# Reading a Nanobody Interface, One Mutation at a Time

The target is a cation transport ATPase from *Halobacteroides halobius*, or possibly one domain of it. Such enzymes use ATP to move ions across membranes. The binder is a nanobody, and both chains are numbered sequentially from their first residue, so its numbers are not those of a standard antibody scheme.

Target sequence: MINSCLGGVKLETANFKVKGITSPQAKSSIESALNKLEGVSQAKFNLKQERQGQVNVKFDKQKTKLKDLKTEVRATGYEVS

Starting binder sequence: QVQLVETGGGSVQAGDSLTLSCAASERISSMEFVGWYRQVPGKEREPVAALIPVRDRANYADSVEGRFTISRDNAKNTMYLRMSSLKPEDTAVYYCAAFEAIPGGRLKSYWGQGTQVTVSS

Backbone model:
């Protein structure tokens, strides 16, 4: 358990929309890809409506960046705003 | 302009292996990510595998995890999809694609013409 063990490190929360959901496996694919990133402590995907959802990620900004989170989700095959 | 050319498609039997190649006219390492997609007639194109060059990370669709491997050869500027334990449901036209980051947080996509993979029982 590494949360709070680094003094001065702030965990960030990112929220972003995902569109173009074409697979019933989208939740598992997105969450798995994000949880594999170093510095991600929690990643959740919630389908909101027709072919759209929202990602919520808690992460260590010293180990990964918002850009990296978005790239991982895009690489699973979906659009990110 | 990025040009992508797929090769290596063909007809095989269930359980066989096949490797697809995608030669790129620009450096794969300069892309935000590159990947393989497939399409069965009458269905939407679906993701199969992707590679994020800056992190050297691969992602796979659940249906191919453990059977397919995406890789690259930077010297040849070529990416590959090694497909093993092929099943009839893997039959599709396979496309390689590259996604270039452009200003405004947008992506510009480049697609090959596709190569047919047919797996018989």
């Amino acid at each position: 358990m590494i949360n709070s063990c680094l003094g001065g490190v702030k965990l960030e929360t990112a929220n972003f929309k995902v569109k173009g959901i074409t697979s019933p496996q989208a939740k598992s694919s997105i969450e798995s890809a994000l949880n594999k990133l170093e510095g991600v402590s929690q990643a959740k995907f919630n389908l909101k409506q027709e072919r759209q959802g929202q990602v919520n990620v808690k992460f260590d900004k010293q180990k990964t960046k918002l850009k990296d989170l978005k790239t991982e989700v895009r690489a699973t095959g979906y659009e990110v705003s | 302009q990025v040009q992508l050319v797929e090769t290596g498609g063909g007809s095989v039997q269930a359980g066989d292996s096949l490797t697809l190649s995608c030669a790129a006219s620009e450096r794969i390492s300069s892309m935000e990510f590159v990947g393989w997609y497939r399409q069965v007639p009458g269905k939407e194109r679906e993701p199969v595998a992707a590679l994020i060059p800056v992190r050297d990370r691969a992602n796979y669709a659940d249906s191919v995890e453990g059977r397919f491997t995406i890789s690259r050869d930077n010297a040849k500027n070529t990416m590959y999809l090694r497909m093993s334990s092929l099943k009839p449901e893997d039959t599709a036209v396979y496309y390689c694609a590259a996604f270039e980051a452009i200003p405004g947080g947008r992506l510009k996509s480049y697609w090959g013409q596709g190569t047919q993979v047919t797996v018989s029982s």

All the structures here, and all the changes in binding, are a model's predictions; none has been measured.

## The site and the starting interface

The site is mostly helical and rich in charge. Basic Lys36, Lys67 and Arg74 lie among acidic Asp68 and Glu72, with small residues such as Thr71, Ala75 and Thr76 between them.

In the starting model, the binder's CDR2 covers much of this surface. Its Arg55 pairs with target Asp68 and its Arg57 with target Glu72, while its Ile52 and Ala50 lie against target Ala75. From CDR1, Glu32 hydrogen-bonds to target Thr71 and Phe33 covers target Arg74 and Ala75. CDR3 adds Leu107 against target Arg74, and framework Glu44 pairs with target Arg51.

Each trial below mutates the best design so far, called the parent.

## CDR2: the greasy center and the charged edge

Trial 1 puts tyrosine in place of Ile52, a CDR2 residue that nestles against target Thr71, Glu72 and Ala75. The mutant strongly underperforms the parent in silico, and the parent stays. The model finds no reliable placement for the mutant, so there are no new contacts to read. Tyrosine is bulkier and more polar than isoleucine, which may not suit this spot.

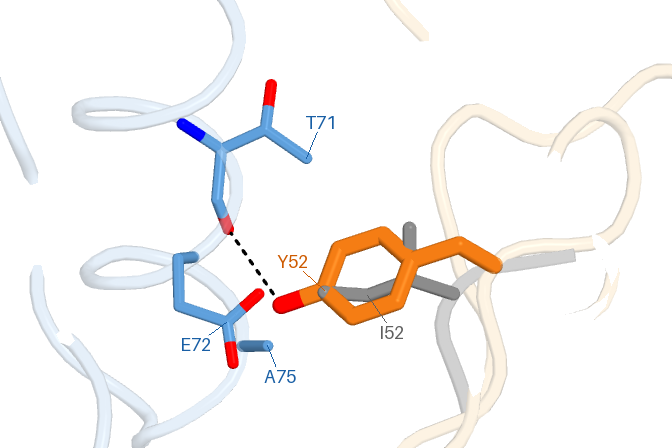
Close-up of tyrosine in place of Ile52 (orange; old side chain gray), with target Thr71, Glu72 and Ala75 in blue. Here and below, any dashes link polar atoms that lie close in one sampled model; the text follows the consensus of the predictions, so the two can differ.

Trial 2 puts isoleucine in place of Arg57. The arginine lies along target Lys36 and Leu37 and forms a salt bridge with target Glu72. Computed binding goes down sharply, and the parent is kept. Again the modelled pose is too uncertain to interpret, but isoleucine has no charge to offer Glu72, a likely part of the loss.

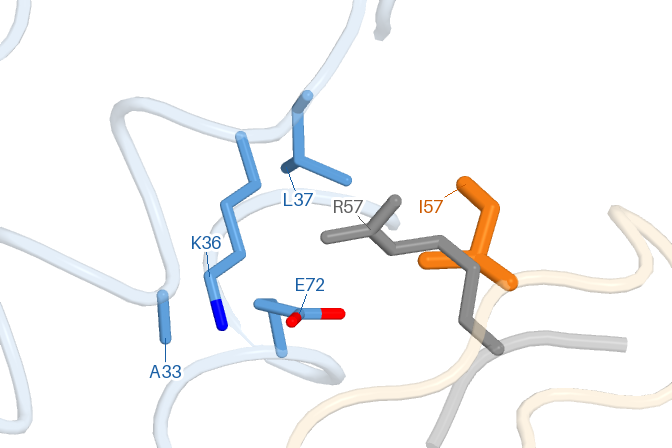
Close-up of isoleucine in place of Arg57, with target Ala33, Lys36, Leu37 and Glu72.

## CDR3 and CDR1 around target Arg74

Trial 3 puts valine in place of Leu107, the CDR3 residue resting on target Arg74. This mutant outperforms its parent in silico and becomes the new parent. Valine still covers Arg74, and the backbone of the binder's Gly105 now hydrogen-bonds to that same arginine. Perhaps the smaller side chain lets the loop sit closer.

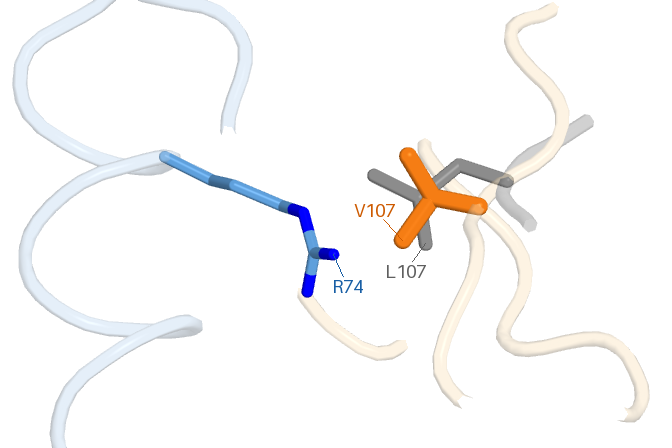
Close-up of valine in place of Leu107, with target Arg74.

Trial 4 makes two mutations: isoleucine in place of Phe33, which covers target Arg74 and Ala75, and threonine in place of Val107, which lies on Arg74. The pair is predicted to be neutral, and the parent does not change. Ile33 keeps both contacts and adds target Thr71, while Thr107 stays on Arg74. The preserved contacts fit a neutral result, though two mutations made together could also offset each other.

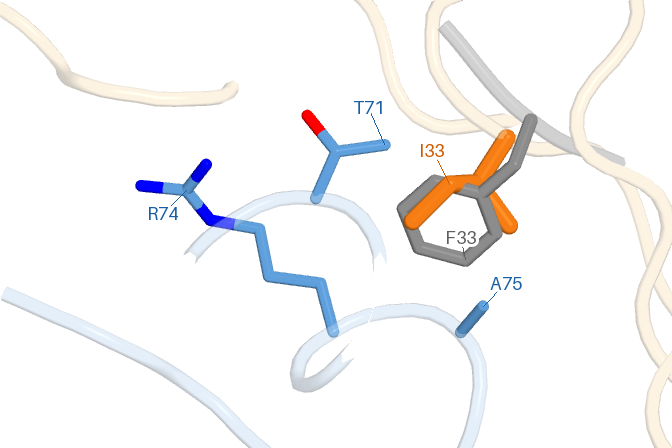
Close-up of isoleucine in place of Phe33, with target Thr71, Arg74 and Ala75.

Trial 5 puts aspartate in place of Arg106, a CDR3 residue that makes only marginal contact with target Arg74. Predicted binding is essentially unchanged, so the mutation is not carried forward. Yet the model does draw a salt bridge between Asp106 and target Arg74. Opposite charges should suit each other here, and the contacts do not say why the gain fails to register.

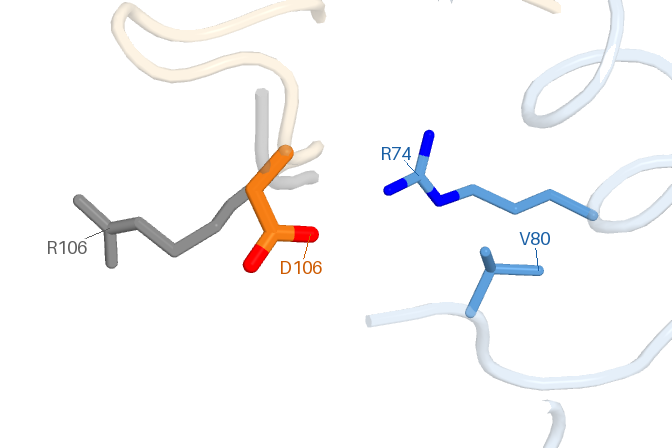
Close-up of aspartate in place of Arg106, with target Arg74 and Val80.

Trial 6 returns to the pair from trial 4 with different side chains: methionine in place of Phe33 and isoleucine in place of Val107. In the parent, these residues cover target Arg74, and Phe33 also reaches target Ala75. The double mutant is predicted to bind far more weakly, and the parent stands. No dependable pose emerges, so neither mutation can be singled out and the contacts offer no explanation.

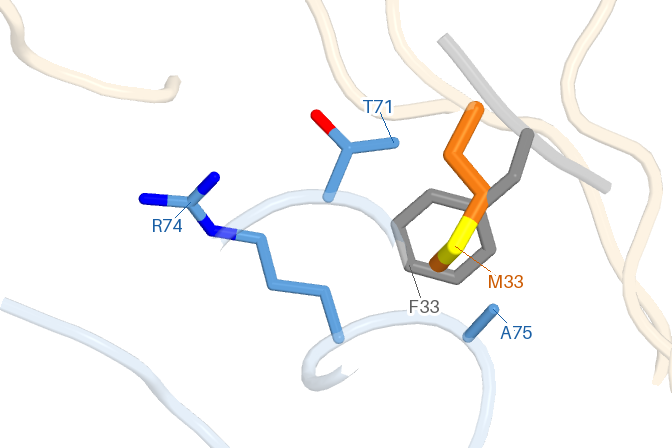
Close-up of methionine in place of Phe33, with target Thr71, Arg74 and Ala75.

Trial 7 tests position 107 alone, with methionine in place of the Val107 that sits against target Arg74. It underperforms in silico, and the parent remains. Met107 still touches Arg74, but the binder's Glu32 loses its salt bridge with that arginine. The longer side chain may crowd this small area.

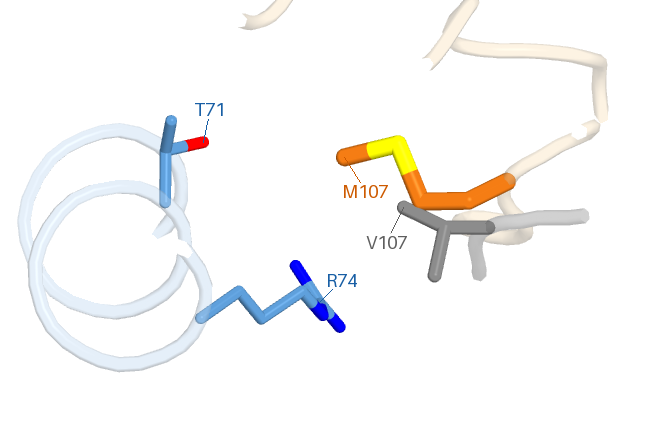
Close-up of methionine in place of Val107, with target Thr71 and Arg74.

Trial 8 puts alanine in place of Gly105, whose backbone hydrogen-bonds to target Arg74. The mutation is predicted to be beneficial and gives a new parent. Ala105 keeps the backbone hydrogen bond, and its methyl group now meets target Lys67. Nearby, the binder's Glu32 trades its salt bridge with Arg74 for one with Lys67, although this brings it close to the like charge of target Asp68. The added contact with Lys67 is a plausible source of the gain.

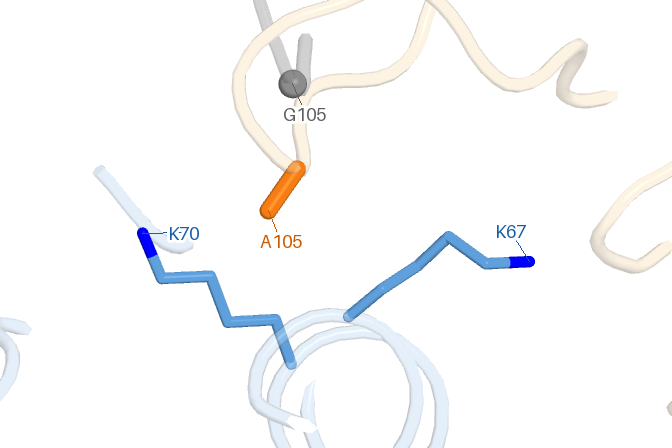
Close-up of alanine in place of Gly105, with target Lys67 and Lys70.

## CDR2 again: the arginines facing the acidic residues

Trial 9 puts tryptophan in place of Arg57, which lies on target Lys36 and pairs with target Glu72. Computed binding falls steeply, and the parent is retained. Trp57 does touch a good deal of the target, namely Leu37, Asp68, Leu69 and Glu72, but the whole pose shifts and the binder's Glu44 loses its salt bridge with target Arg51. A large aromatic surface seems a poor exchange for a positive charge beside Glu72.

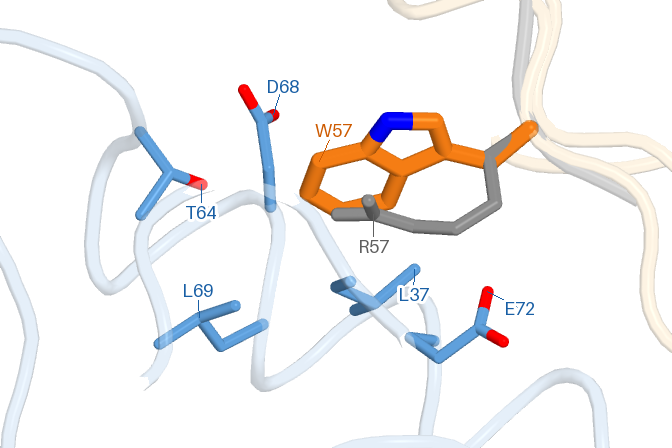
Close-up of tryptophan in place of Arg57, the old binder laid onto the new pose, with target Leu37, Thr64, Asp68, Leu69 and Glu72.

Trial 10 puts threonine at the same position, giving up the same contacts with target Lys36 and Glu72. The mutant is predicted to bind more weakly, though the drop is smaller than with tryptophan, and the parent stays. Thr57 makes no lasting contact with the target, probably because it is too short as well as uncharged.

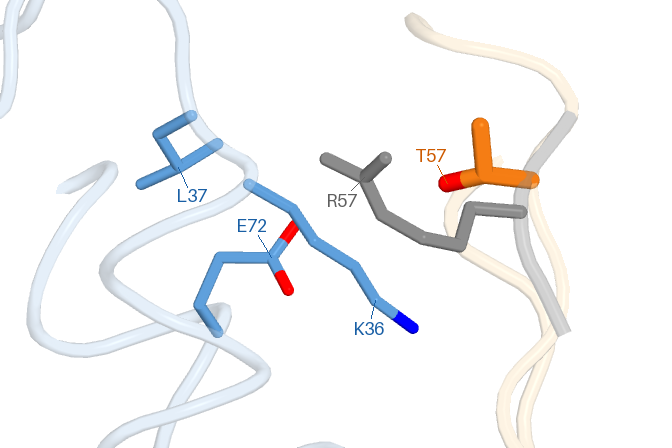
Close-up of threonine in place of Arg57, with target Lys36, Leu37 and Glu72.

Trial 11 puts tyrosine in place of Arg57, with the same two target partners at stake. This is another large loss in the predictions, and the parent is unchanged. Tyr57 only grazes Lys36 and Glu72, and the binder's Arg55 loses its salt bridge with target Asp68. Tyrosine is polar but carries no positive charge, in keeping with the other replacements here.

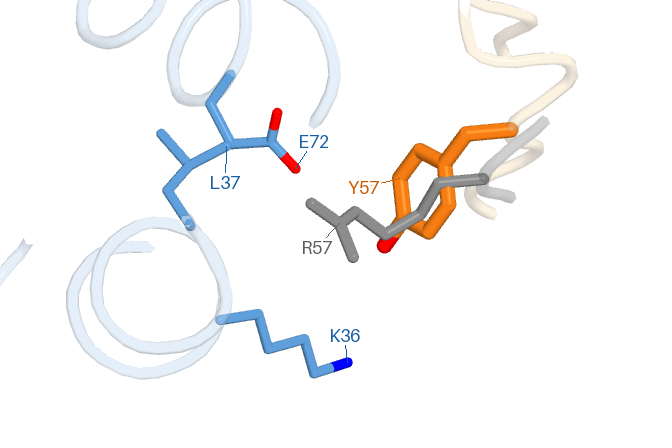
Close-up of tyrosine in place of Arg57, with target Lys36, Leu37 and Glu72.

Trial 12 combines asparagine in place of Arg55 with tryptophan in place of Asn59. Arg55 lies on target Leu37 and forms salt bridges with target Asp68 and Glu72, whereas Asn59 has only a fleeting contact with target Ala75. Together they are predicted to be strongly deleterious, and the parent is kept. The model gives no trustworthy pose. Loss of the Arg55 charge may well contribute, but the trial cannot separate it from the bulky Trp59.

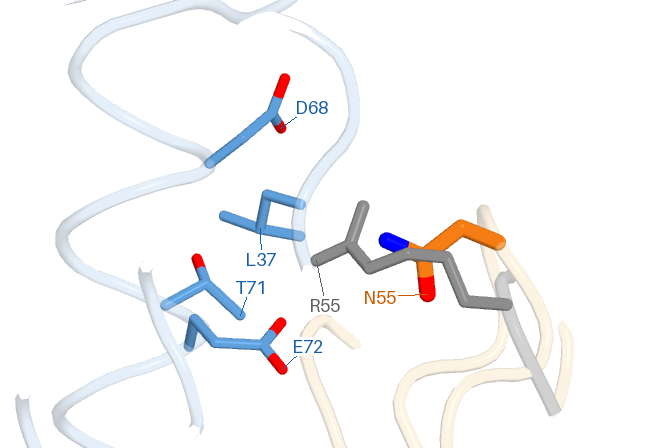
Close-up of asparagine in place of Arg55, with target Leu37, Asp68, Thr71 and Glu72.

## CDR3 again: placing a negative charge

Trial 13 puts glutamate in place of Val107, the residue against target Arg74. Computed binding goes down, and the parent holds. Glu107 does form a salt bridge with Arg74, but the binder's Glu32 also turns to Arg74 and gives up its contacts with target Lys67. The new charge may simply compete with one already in use.

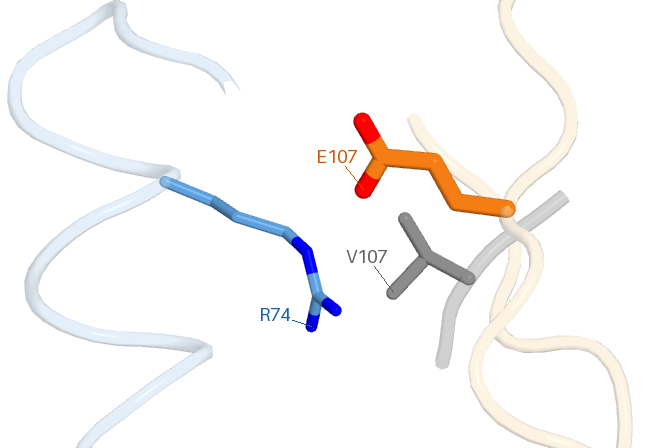
Close-up of glutamate in place of Val107, with target Arg74.

Trial 14 repeats aspartate in place of Arg106, now in a parent that carries Ala105. The old arginine still has little to do with target Arg74. This time the mutant outperforms in silico and becomes the parent. Asp106 forms the same salt bridge with Arg74 as in trial 5. Replacing a like charge with an opposite one makes sense, but the contacts do not show why it helps only in this parent.

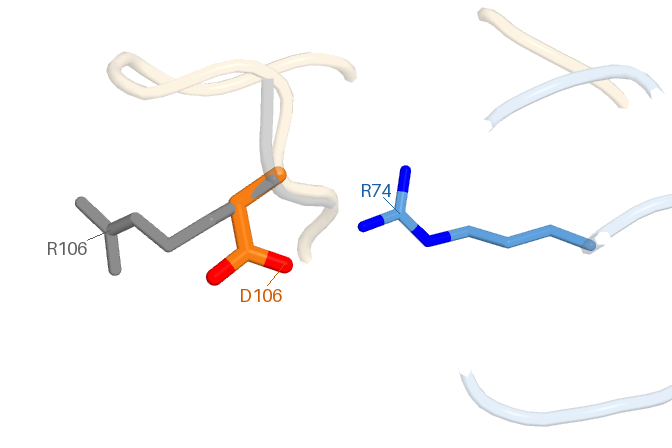
Close-up of aspartate in place of Arg106 in the parent carrying Ala105, with target Arg74.

## The floor of CDR2 and the outlying positions

Trial 15 puts isoleucine in place of Ala50, a small CDR2 residue against target Ala75. The mutant is predicted to bind much more weakly, so the parent stays. Ile50 still meets Ala75, but nearby contacts disappear: Glu32 with target Lys67, Phe33 with target Ala75, and Ile52 with target Glu72. The extra bulk probably pushes its neighbors out of place.

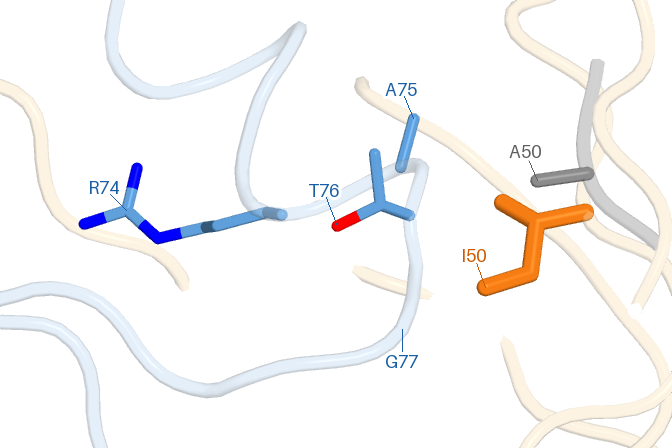
Close-up of isoleucine in place of Ala50, with target Arg74, Ala75, Thr76 and Gly77.

Trial 16 pairs aspartate in place of Ser29, in CDR1, with threonine in place of Ala58, in CDR2. Neither old residue has a steady contact with the target. The double mutant is predicted to bind more tightly and is carried forward. The new residues make no steady target contact either, so the interface does not explain the gain, and the two cannot be told apart.

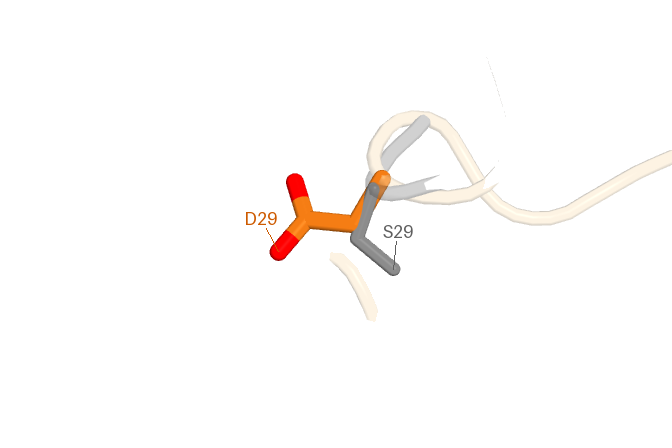
Close-up of aspartate in place of Ser29; no target residue is close enough to be drawn.

The design from trial 16 is the overall best, and its predicted improvement over the starting binder is large. It carries Asp29, Thr58, Ala105, Asp106 and Val107.

Final binder sequence: QVQLVETGGGSVQAGDSLTLSCAASERIDSMEFVGWYRQVPGKEREPVAALIPVRDRTNYADSVEGRFTISRDNAKNTMYLRMSSLKPEDTAVYYCAAFEAIPGADVKSYWGQGTQVTVSS

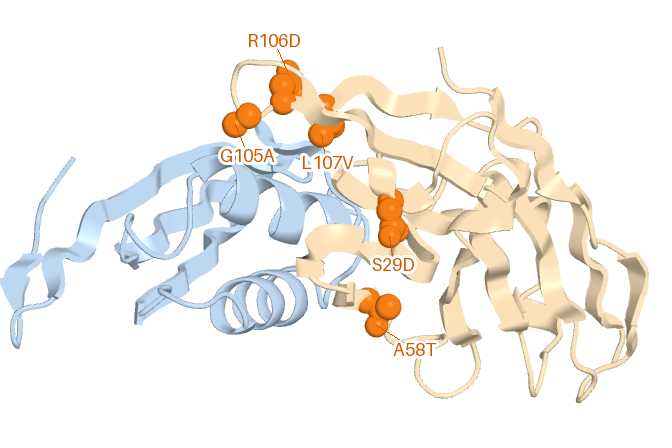
The whole final complex, target pale blue and binder pale orange, with the side chains that differ from the start as orange spheres.

## What this target wants from a binder

The predictions favor matching the target's charges while keeping the center of the interface compact. Facing target Glu72, position 57 calls for arginine: isoleucine, tryptophan, threonine and tyrosine all lose predicted binding. Arg55, which pairs with target Asp68 and Glu72, looks worth keeping too, though it was only changed alongside Asn59.

Around target Arg74, the place for an acid matters. Aspartate at 106 is neutral in one parent and helpful in another, while glutamate at 107 hurts. Position 107 favors valine over leucine, methionine or glutamate; threonine and isoleucine were tried there only together with changes at Phe33. Alanine at 105 is favored over glycine, and Glu32 can pair with target Lys67 nearby.

Against target Ala75, the advice is to keep Ala50 small and leave Ile52 in place, avoiding isoleucine at the first and tyrosine at the second. Phe33 is a sensible default, but its own contribution is never isolated. The benefit of Asp29 and Thr58 belongs to the pair, for reasons the contacts leave open.